Designing a minibinder against a Mycolicibacterium anti-sigma factor antagonist

The target, an anti-sigma factor antagonist from Mycolicibacterium, had this sequence: MTTLSAPELPIPMALPHSGLASPPWVGHAARFTGRVLRSSVAVISAEGDIDASNADALTEYTLGRVNGCRGLVLDLGDLNFFSADGFSALHRISVNCARFGTGWAIVPGSAASRVLRICDPQDSLPLADTVEAALRKLTASSPEPG

The starting design was a helical minibinder of 78 residues: MSEEEAQLMMNIMMASALQKAEANPHLQEEIAEKAAKEFLPPFSKKQIFRYTKKIAPRLTPKERRFVRLFKKIVKEAN

A model of the two together, with the target as the first chain:
């Protein structure tokens, strides 16, 4: 049966927020939340502190929610602290996005920006100032019009 | 190891050392000594000095002071 493309994730009427919400990940120092928008873009948000104790969890939470999506926004704007281990997580996410053709953007906030100044000196990671800017960039280049 | 992979690894290691130094102002020499030990043996002194020169423009004044201490320790290591 090939009359329909696989549908994008439906938006449940029971959710008060846009998109389908994922269960949060709650650790000692950080909290991750996520949702998948109708445009098939995952928006993953992190708050608290990212260090060696939870950097792998950030990677796993993000990649687990991006599967099947056309895009990813990683919102780090609310972090209080972001370690070099957090950058290693971003690098792993970057490699996977490139491997699977997933467009993505990072809203770094001040904490991640301090680390990226050292760790990404050639500005190779796709940064955006706000989640809205990130979404506009990803949806503007989406194949939906094509 | 490619030069790009070495620089990525050194970037991560240096960012970690700088964050520890900022959080622990009274332990600068101890942190720099530990960082130097971690950089040597994966990297030669020549690689490390080239690296520190490359990142210098991106450092704050406090970070430059830490890196100067780190470089002195690397230079004096056997």
């Amino acid at each position: 049966m090939t009359t329909l493309s696989a549908p994008e994730l439906p938006i449940p009427m029971a959710l008060p927020h846009s998109g389908l919400a994922s269960p949060p990940w709650v650790g000692h120092a950080a909290r991750f939340t996520g949702r998948v928008l109708r445009s098939s873009v995952a928006v993953i948000s992190a708050e608290g502190d990212i260090d060696a104790s939870n950097a792998d969890a950030l990677t796993e939470y993000t990649l687990g929610r991006v599967n099947g999506c056309r895009g990813l926004v990683l919102d780090l704007g609310d972090l209080n602290f972001f370690s070099a281990d957090g950058f290693s997580a971003l690098h792993r996410i970057s490699v996977n996005c490139a491997r699977f053709g997933t467009g993505w953007a990072i809203v770094p906030g001040s904490a991640a920006s301090r680390v990226l100044r050292i760790c990404d000196p050639q500005d190779s990671l796709p940064l955006a100032d706000t989640v809205e800017a990130a979404l506009r960039k990803l949806t503007a280049s989406s194949p939906e019009p094509g | 190891m490619s030069e790009e992979e070495a620089q990525l690894m050194m970037n991560i290691m240096m960012a970690s050392a700088l964050q520890k130094a900022e959080a622990n102002p009274h332990l600068q020499e101890e942190i720099a000594e530990k960082a130097a030990k971690e950089f040597l043996p994966p990297f030669s002194k020549k690689q490390i000095f080239r690296y520190t020169k490359k990142i210098a423009p991106r450092l704050t004044p406090k970070e430059r002071r830490f890196v100067r201490l780190f470089k002195k320790i690397v230079k004096e290591a056997n």

All structures and binding effects described here were computed, and none was measured.

The site comprised two stretches of the target. One ran from loop residues Phe81, Phe82 and Ser83 into a helix bearing Ala84, Phe87 and His91. The other held the helical residues Arg114, Val115, Arg117, Ile118 and Cys119, followed by Pro121 in a loop.

On the binder's first helix, Leu8 lay against target Phe87 and His91, Ile12 against Ala84 and Phe87, Asn11 against Cys119, and Ala15 and Leu18 against Ile118. Binder Gln19 hydrogen-bonded to the target backbone at Phe82 and Ala84, and Glu22 paired with Arg114. Farther along the binder, Arg58 hydrogen-bonded to target Arg117 and Pro121, and Glu63 formed a salt bridge with Arg117. Each step mutated the best design so far and was compared with it.

Step 1 combined Pro42Lys and Leu59Phe, and computed binding went up sharply. In a binder loop, Leu59 had only grazed target Arg117 and Ile118, whereas the larger phenylalanine rested on Ile118. Binder Ile55 also gained contact with target Pro121. Position 42 made no lasting target contact before or after, though removing a proline may have steadied the second helix. This step could not separate the two mutations, and both were carried forward.

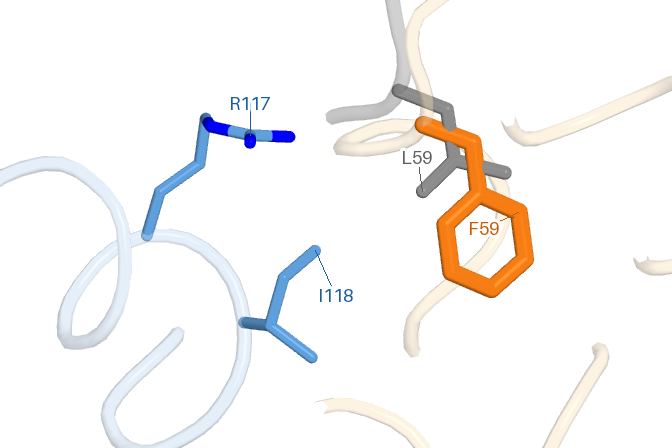
Leu59Phe beside target Arg117 and Ile118, with the old side chain in gray, the new one in orange and target residues in blue. These views use one predicted model apiece and draw its polar contacts as dashes; some don't hold up in repeat predictions, and the text doesn't count them.

Step 2, Ala15Leu with Arg58Val, ranked worse. Leu15 reached beyond target Ile118 to Ala84, Val115 and Cys119. In the binder's third helix, Val58 kept the bond from its own backbone to target Arg117 but lost arginine's hydrogen bond and packing with Pro121. Binder Leu18 and Phe59 also came off Ile118. These losses may have outweighed the added packing, and the pair was dropped.

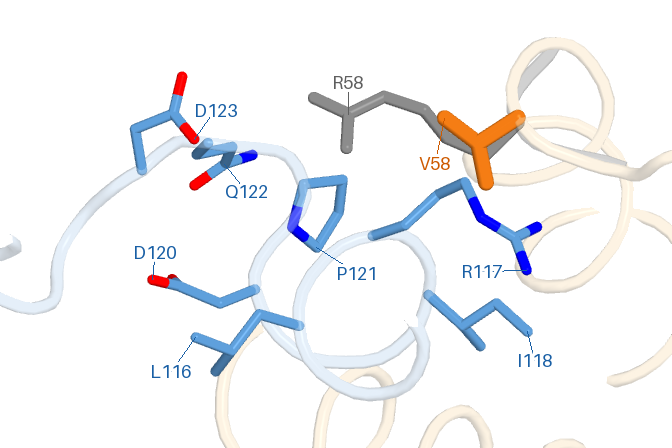
Arg58Val with the target stretch from Leu116 to Asp123.

In step 3, Phe59Gln was predicted to be strongly deleterious. Glutamine made no stable contact where the ring had covered target Ile118, and binder Ile55 lost target Pro121. A polar amide was probably a poor partner for isoleucine's hydrocarbon side chain.

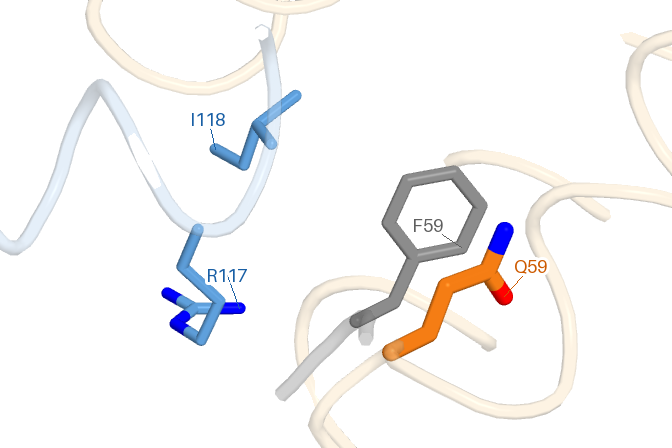
Phe59Gln near target Arg117 and Ile118.

Phe59Ser, in step 4, ranked far worse. The small, polar serine only brushed target Arg117 and Ile118. Binder Arg58 traded its hydrogen bond to the Pro121 backbone for one to the Ile118 backbone, and Ile55 again left Pro121. Together, the single mutations at 59 suggested that the ring both covered Ile118 and helped position its neighbors. Phe59 stayed.

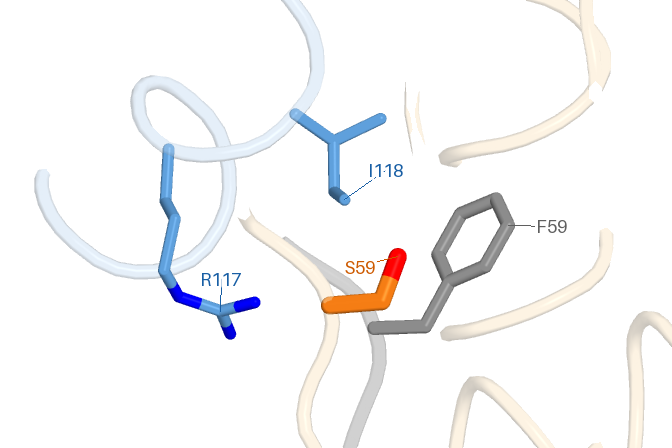
Phe59Ser near target Arg117 and Ile118.

Step 5 introduced Leu8Val and Leu18Ile, and computed binding went down. The shorter valine hardly reached target Phe87 and His91, where leucine had rested. Ile18 preserved the contact with target Ile118, although binder Phe59 lost its own. Reduced reach at position 8 was a plausible cause, but both new residues were also beta-branched, a shape that generally suits helices less well. Neither was kept.

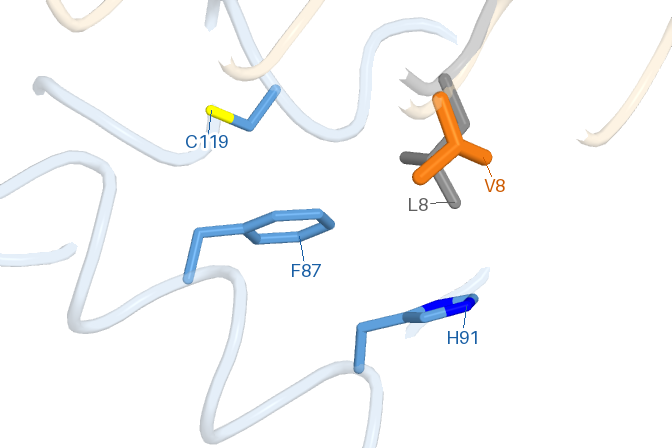
Leu8Val with target Phe87, His91 and Cys119.

Step 6 paired Ala15Leu with Arg58Gln and was predicted to be deleterious. Leu15 again touched target Ala84, Val115, Ile118 and Cys119, while binder Ile12 lost Ala84 and Leu18 lost Ile118. Gln58 still lay against target Arg117 and Pro121, but lacked arginine's charge and its hydrogen bond to the Pro121 backbone. Either mutation could have been responsible, and both were discarded.

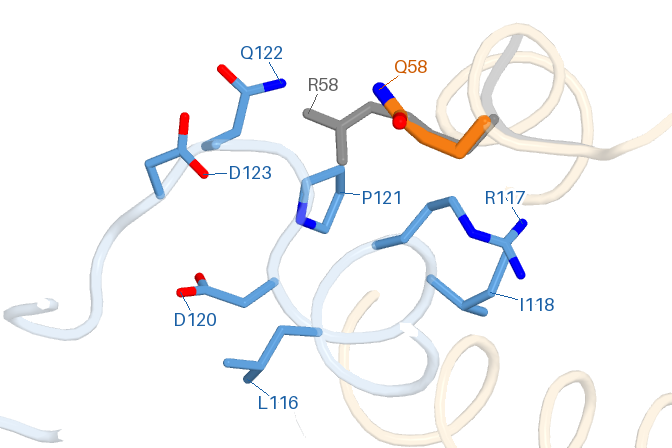
Arg58Gln with target residues Leu116 through Asp123.

With Arg58Tyr and Phe59Trp in step 7, the design ranked worse. Tyr58 stayed against target Pro121 without hydrogen-bonding to it. Trp59, despite its size, only skimmed target Arg117 and Ile118, and binder Ile55 lost Pro121. A larger ring thus seemed no guarantee of a closer fit, and the pair was set aside.

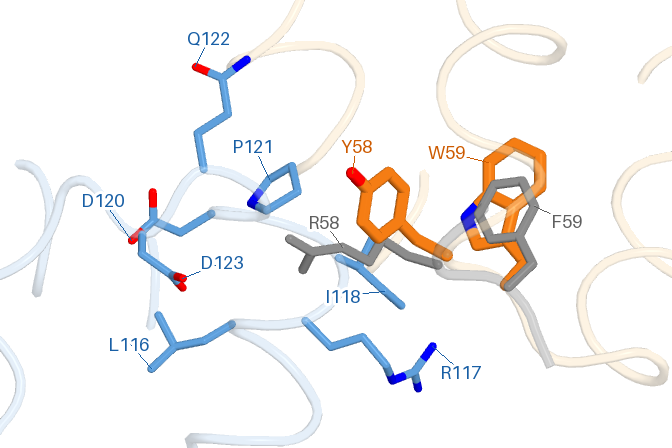
Arg58Tyr and Phe59Trp beside target residues including Arg117, Ile118 and Pro121.

Step 8 tested Gln19Glu, and computed binding went down. Glutamine had lain against target Phe81 and Ser83 and bonded to the backbone of Phe82 and Ala84. Glutamate retained only Ser83 and Ala84, while binder Ile55 shifted from target Pro121 to Ile118. An amide can both donate and accept hydrogen bonds, whereas a carboxylate only accepts, which probably explained the lost bond to Phe82. Gln19 was retained.

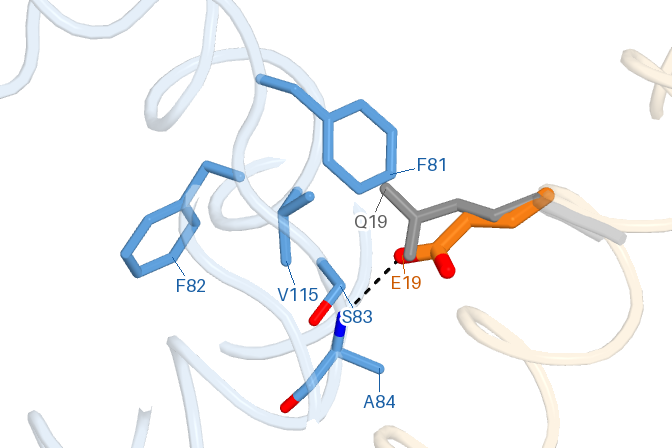
Gln19Glu with target Phe81 through Ala84 and Val115.

Step 9 paired Leu27Lys with Ile55Met and was predicted to be beneficial. In the binder's third helix, Ile55 had touched target Pro121 alone, while the longer, flexible methionine spanned Pro121 and Ile118. Binder Asn11 also gained packing against Ile118, though Arg58 lost its packing against Arg117. Loop position 27 had no persistent target contact with either side chain. The contacts pointed to Met55 without excluding a role for Lys27, and both joined the best design so far.

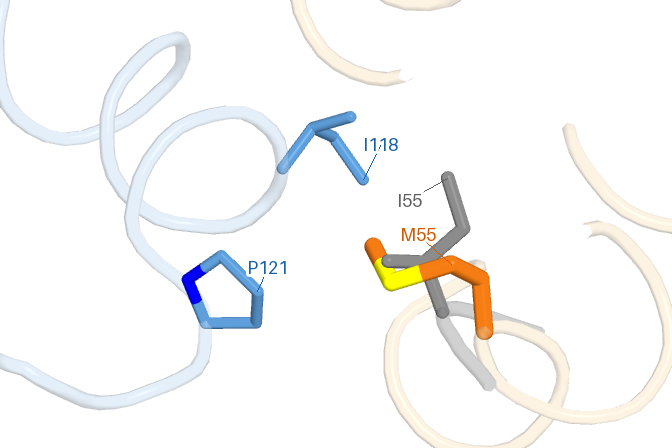
Ile55Met with target Ile118 and Pro121.

Arg58Glu, in step 10, ranked worse. Arginine had by now formed a salt bridge with target Asp123 alongside its hydrogen bond to the Pro121 backbone. Glutamate lost both, keeping the Pro121 packing and the bond from its own backbone to Arg117. A negative side chain probably suited neither an aspartate nor a backbone carbonyl, and a new bond from binder Asn11 to target Cys119 did not appear to compensate. Arg58 remained.

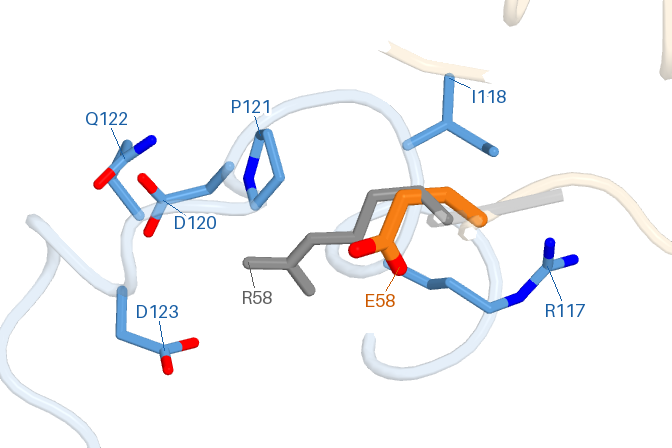
Arg58Glu near target residues including Arg117, Pro121 and Asp123.

In step 11, Glu30Lys was predicted to be roughly neutral. Neither residue engaged the target from this position in the binder's second helix, which probably explained why reversing the charge mattered little. The salt bridge from binder Arg58 to target Asp123 disappeared, hinting that it was dispensable. The mutation was not adopted.

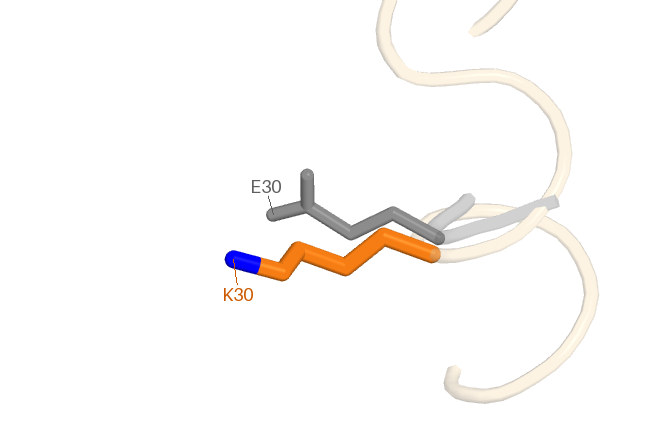
Glu30Lys, with no target residue near enough to be drawn.

Step 12 combined Asn11Phe and Arg58Trp, and computed binding went down steeply. Asn11 had sat against target Ile118 and Cys119, and Arg58 had engaged Arg117, Pro121 and Asp123. The variant could not be placed reliably on the target, so no new contacts could explain the result. It was dropped.

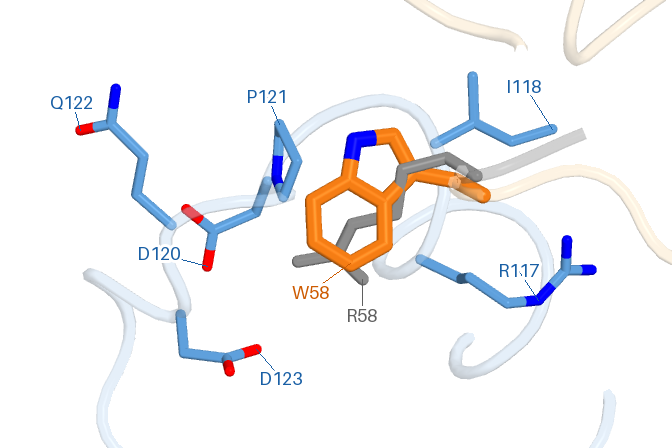
Arg58Trp with target Arg117, Ile118 and Asp120 through Asp123.

Step 13, Gln19Met, ranked far worse. No dependable bound arrangement emerged. Methionine lacked the amide that had bonded to the target backbone at Phe82 and Ala84, so the loss of a polar anchor was a reasonable inference. Gln19 stayed.

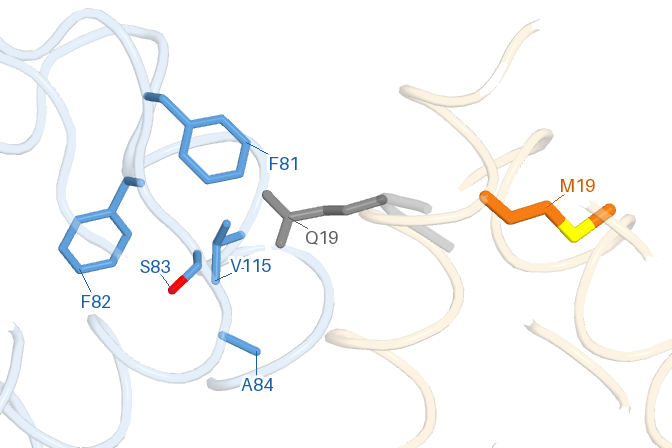
Gln19Met laid onto the earlier design's pose, with target Phe81 through Ala84 and Val115.

Step 14, Ala15Met, ranked better. From the binder's first helix, alanine had touched only target Ile118, while methionine also reached Ala84, Val115 and Cys119, apparently filling a hydrophobic hollow. Binder Asn11 gained a hydrogen bond to the Ile118 backbone, while Leu18 lost Ile118 and Arg58 lost Asp123. Leucine had reached the same residues in steps 2 and 6, so those setbacks may have come from replacing Arg58, although leucine was never tested alone. Met15 was carried forward.

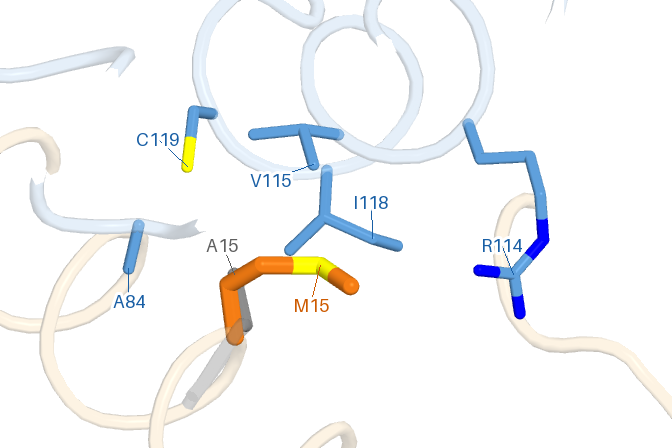
Ala15Met among target Ala84, Arg114, Val115, Ile118 and Cys119.

In step 15, Gln19Leu was predicted to be strongly deleterious. The variant's position on the target was too uncertain for contacts to be read. Like methionine, leucine could not reproduce glutamine's hydrogen bonds, suggesting that hydrophobic bulk was no substitute even beside target Phe81. It was rejected.

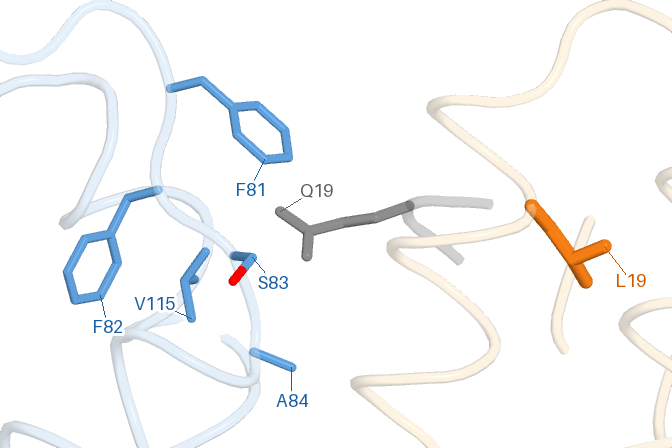
Gln19Leu superimposed on the earlier design's pose, with target Phe81 through Ala84 and Val115.

Step 16 restored two starting residues through Met55Ile and Phe59Leu, and computed binding went down sharply. Ile55 held neither of methionine's contacts with target Ile118 and Pro121, and Leu59 scarcely reached Arg117 and Ile118. Binder Asn11 also lost its hold on Ile118. Because Lys27 and Lys42 were still present, this showed that Met55 and Phe59, taken together, mattered to the prediction in their own right. Both stayed.

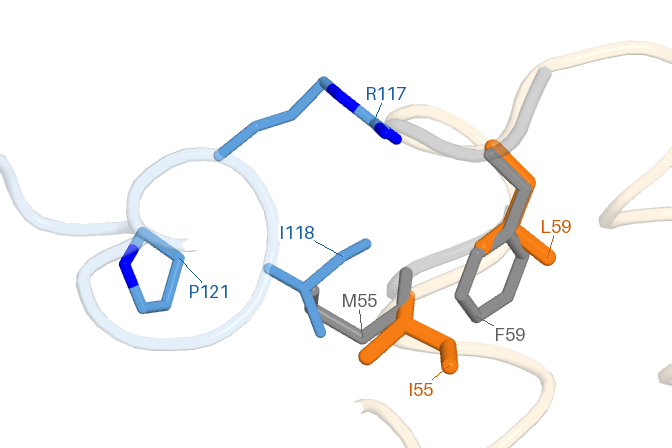
Phe59Leu and Met55Ile with target Arg117, Ile118 and Pro121.

Arg58Trp and Glu63Trp, in step 17, ranked far worse. Trp58 leaned on target Arg117 and Ile118 without arginine's hydrogen bonds. In the binder's fourth helix, Trp63 exchanged the salt bridge to Arg117 for packing against Arg114 and Ile118. Binder Asn11 lost target Cys119, and Met55 lost Pro121. Aromatic bulk apparently could not replace the polar pairings around Arg117, and neither mutation was kept.

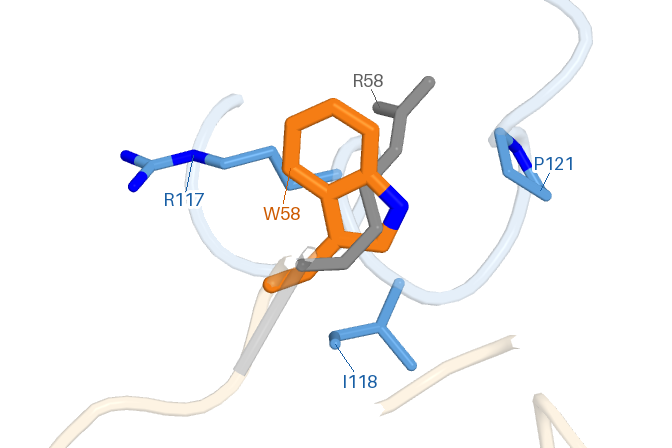
Arg58Trp beside target Arg117, Ile118 and Pro121.

Step 18 introduced Ser16Glu and Gln19Asn, which together were predicted to be strongly deleterious. Position 16 only grazed target Ala84 before and after. Asn19 bonded to target Arg114 and gave up glutamine's contacts from Phe81 to Ala84. Binder Arg58 regained target Asp123, while Asn11 lost its bond to Ile118. Asparagine, one methylene shorter, probably could not carry its amide to the same backbone groups, although Glu16 may also have contributed. The pair was discarded.

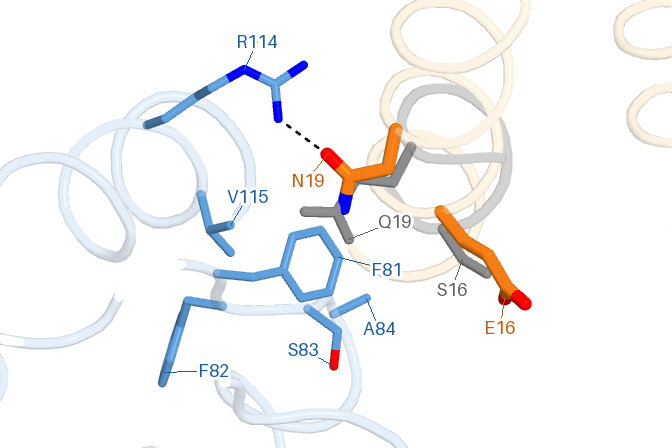
Gln19Asn and Ser16Glu with target Phe81 through Ala84, Arg114 and Val115.

The best design overall came from step 14 and ranked far better than the start, with a confidently predicted interface. It carried Ala15Met, Leu27Lys, Pro42Lys, Ile55Met and Leu59Phe: MSEEEAQLMMNIMMMSALQKAEANPHKQEEIAEKAAKEFLPKFSKKQIFRYTKKMAPRFTPKERRFVRLFKKIVKEAN

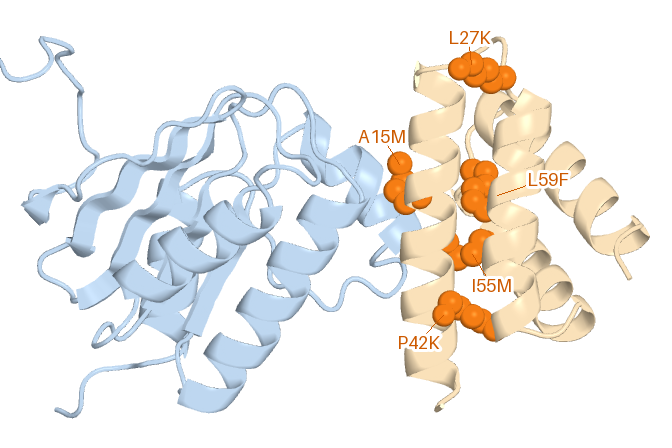
The whole final complex, with the target in pale blue, the binder in pale orange and side chains that differ from the start as orange spheres.

The predictions favored a binder that surrounded target Ile118 with well-fitted hydrophobic side chains: methionine at 15 reaching Ala84, Val115 and Cys119, methionine at 55 extending to Pro121, and phenylalanine at 59. Binder Leu8 and Ile12 covered target Phe87, and Asn11 sat against Ile118 and Cys119. Among polar residues, the predictions favored glutamine at 19 for the target backbone at Phe82 and Ala84, and arginine at 58 for the backbone at Pro121. Glutamate at 63 paired with target Arg117, though its role, like those of positions 8 and 11, was never isolated.

The predictions disfavored every replacement tried for Gln19, polar residues at 59 and a negative charge at 58. Combinations that shortened Leu8 or put large aromatic residues at 11, 58 or 63 also ranked worse. Added bulk was favored where it extended hydrophobic packing and left the hydrogen bonds from Gln19 and Arg58 intact.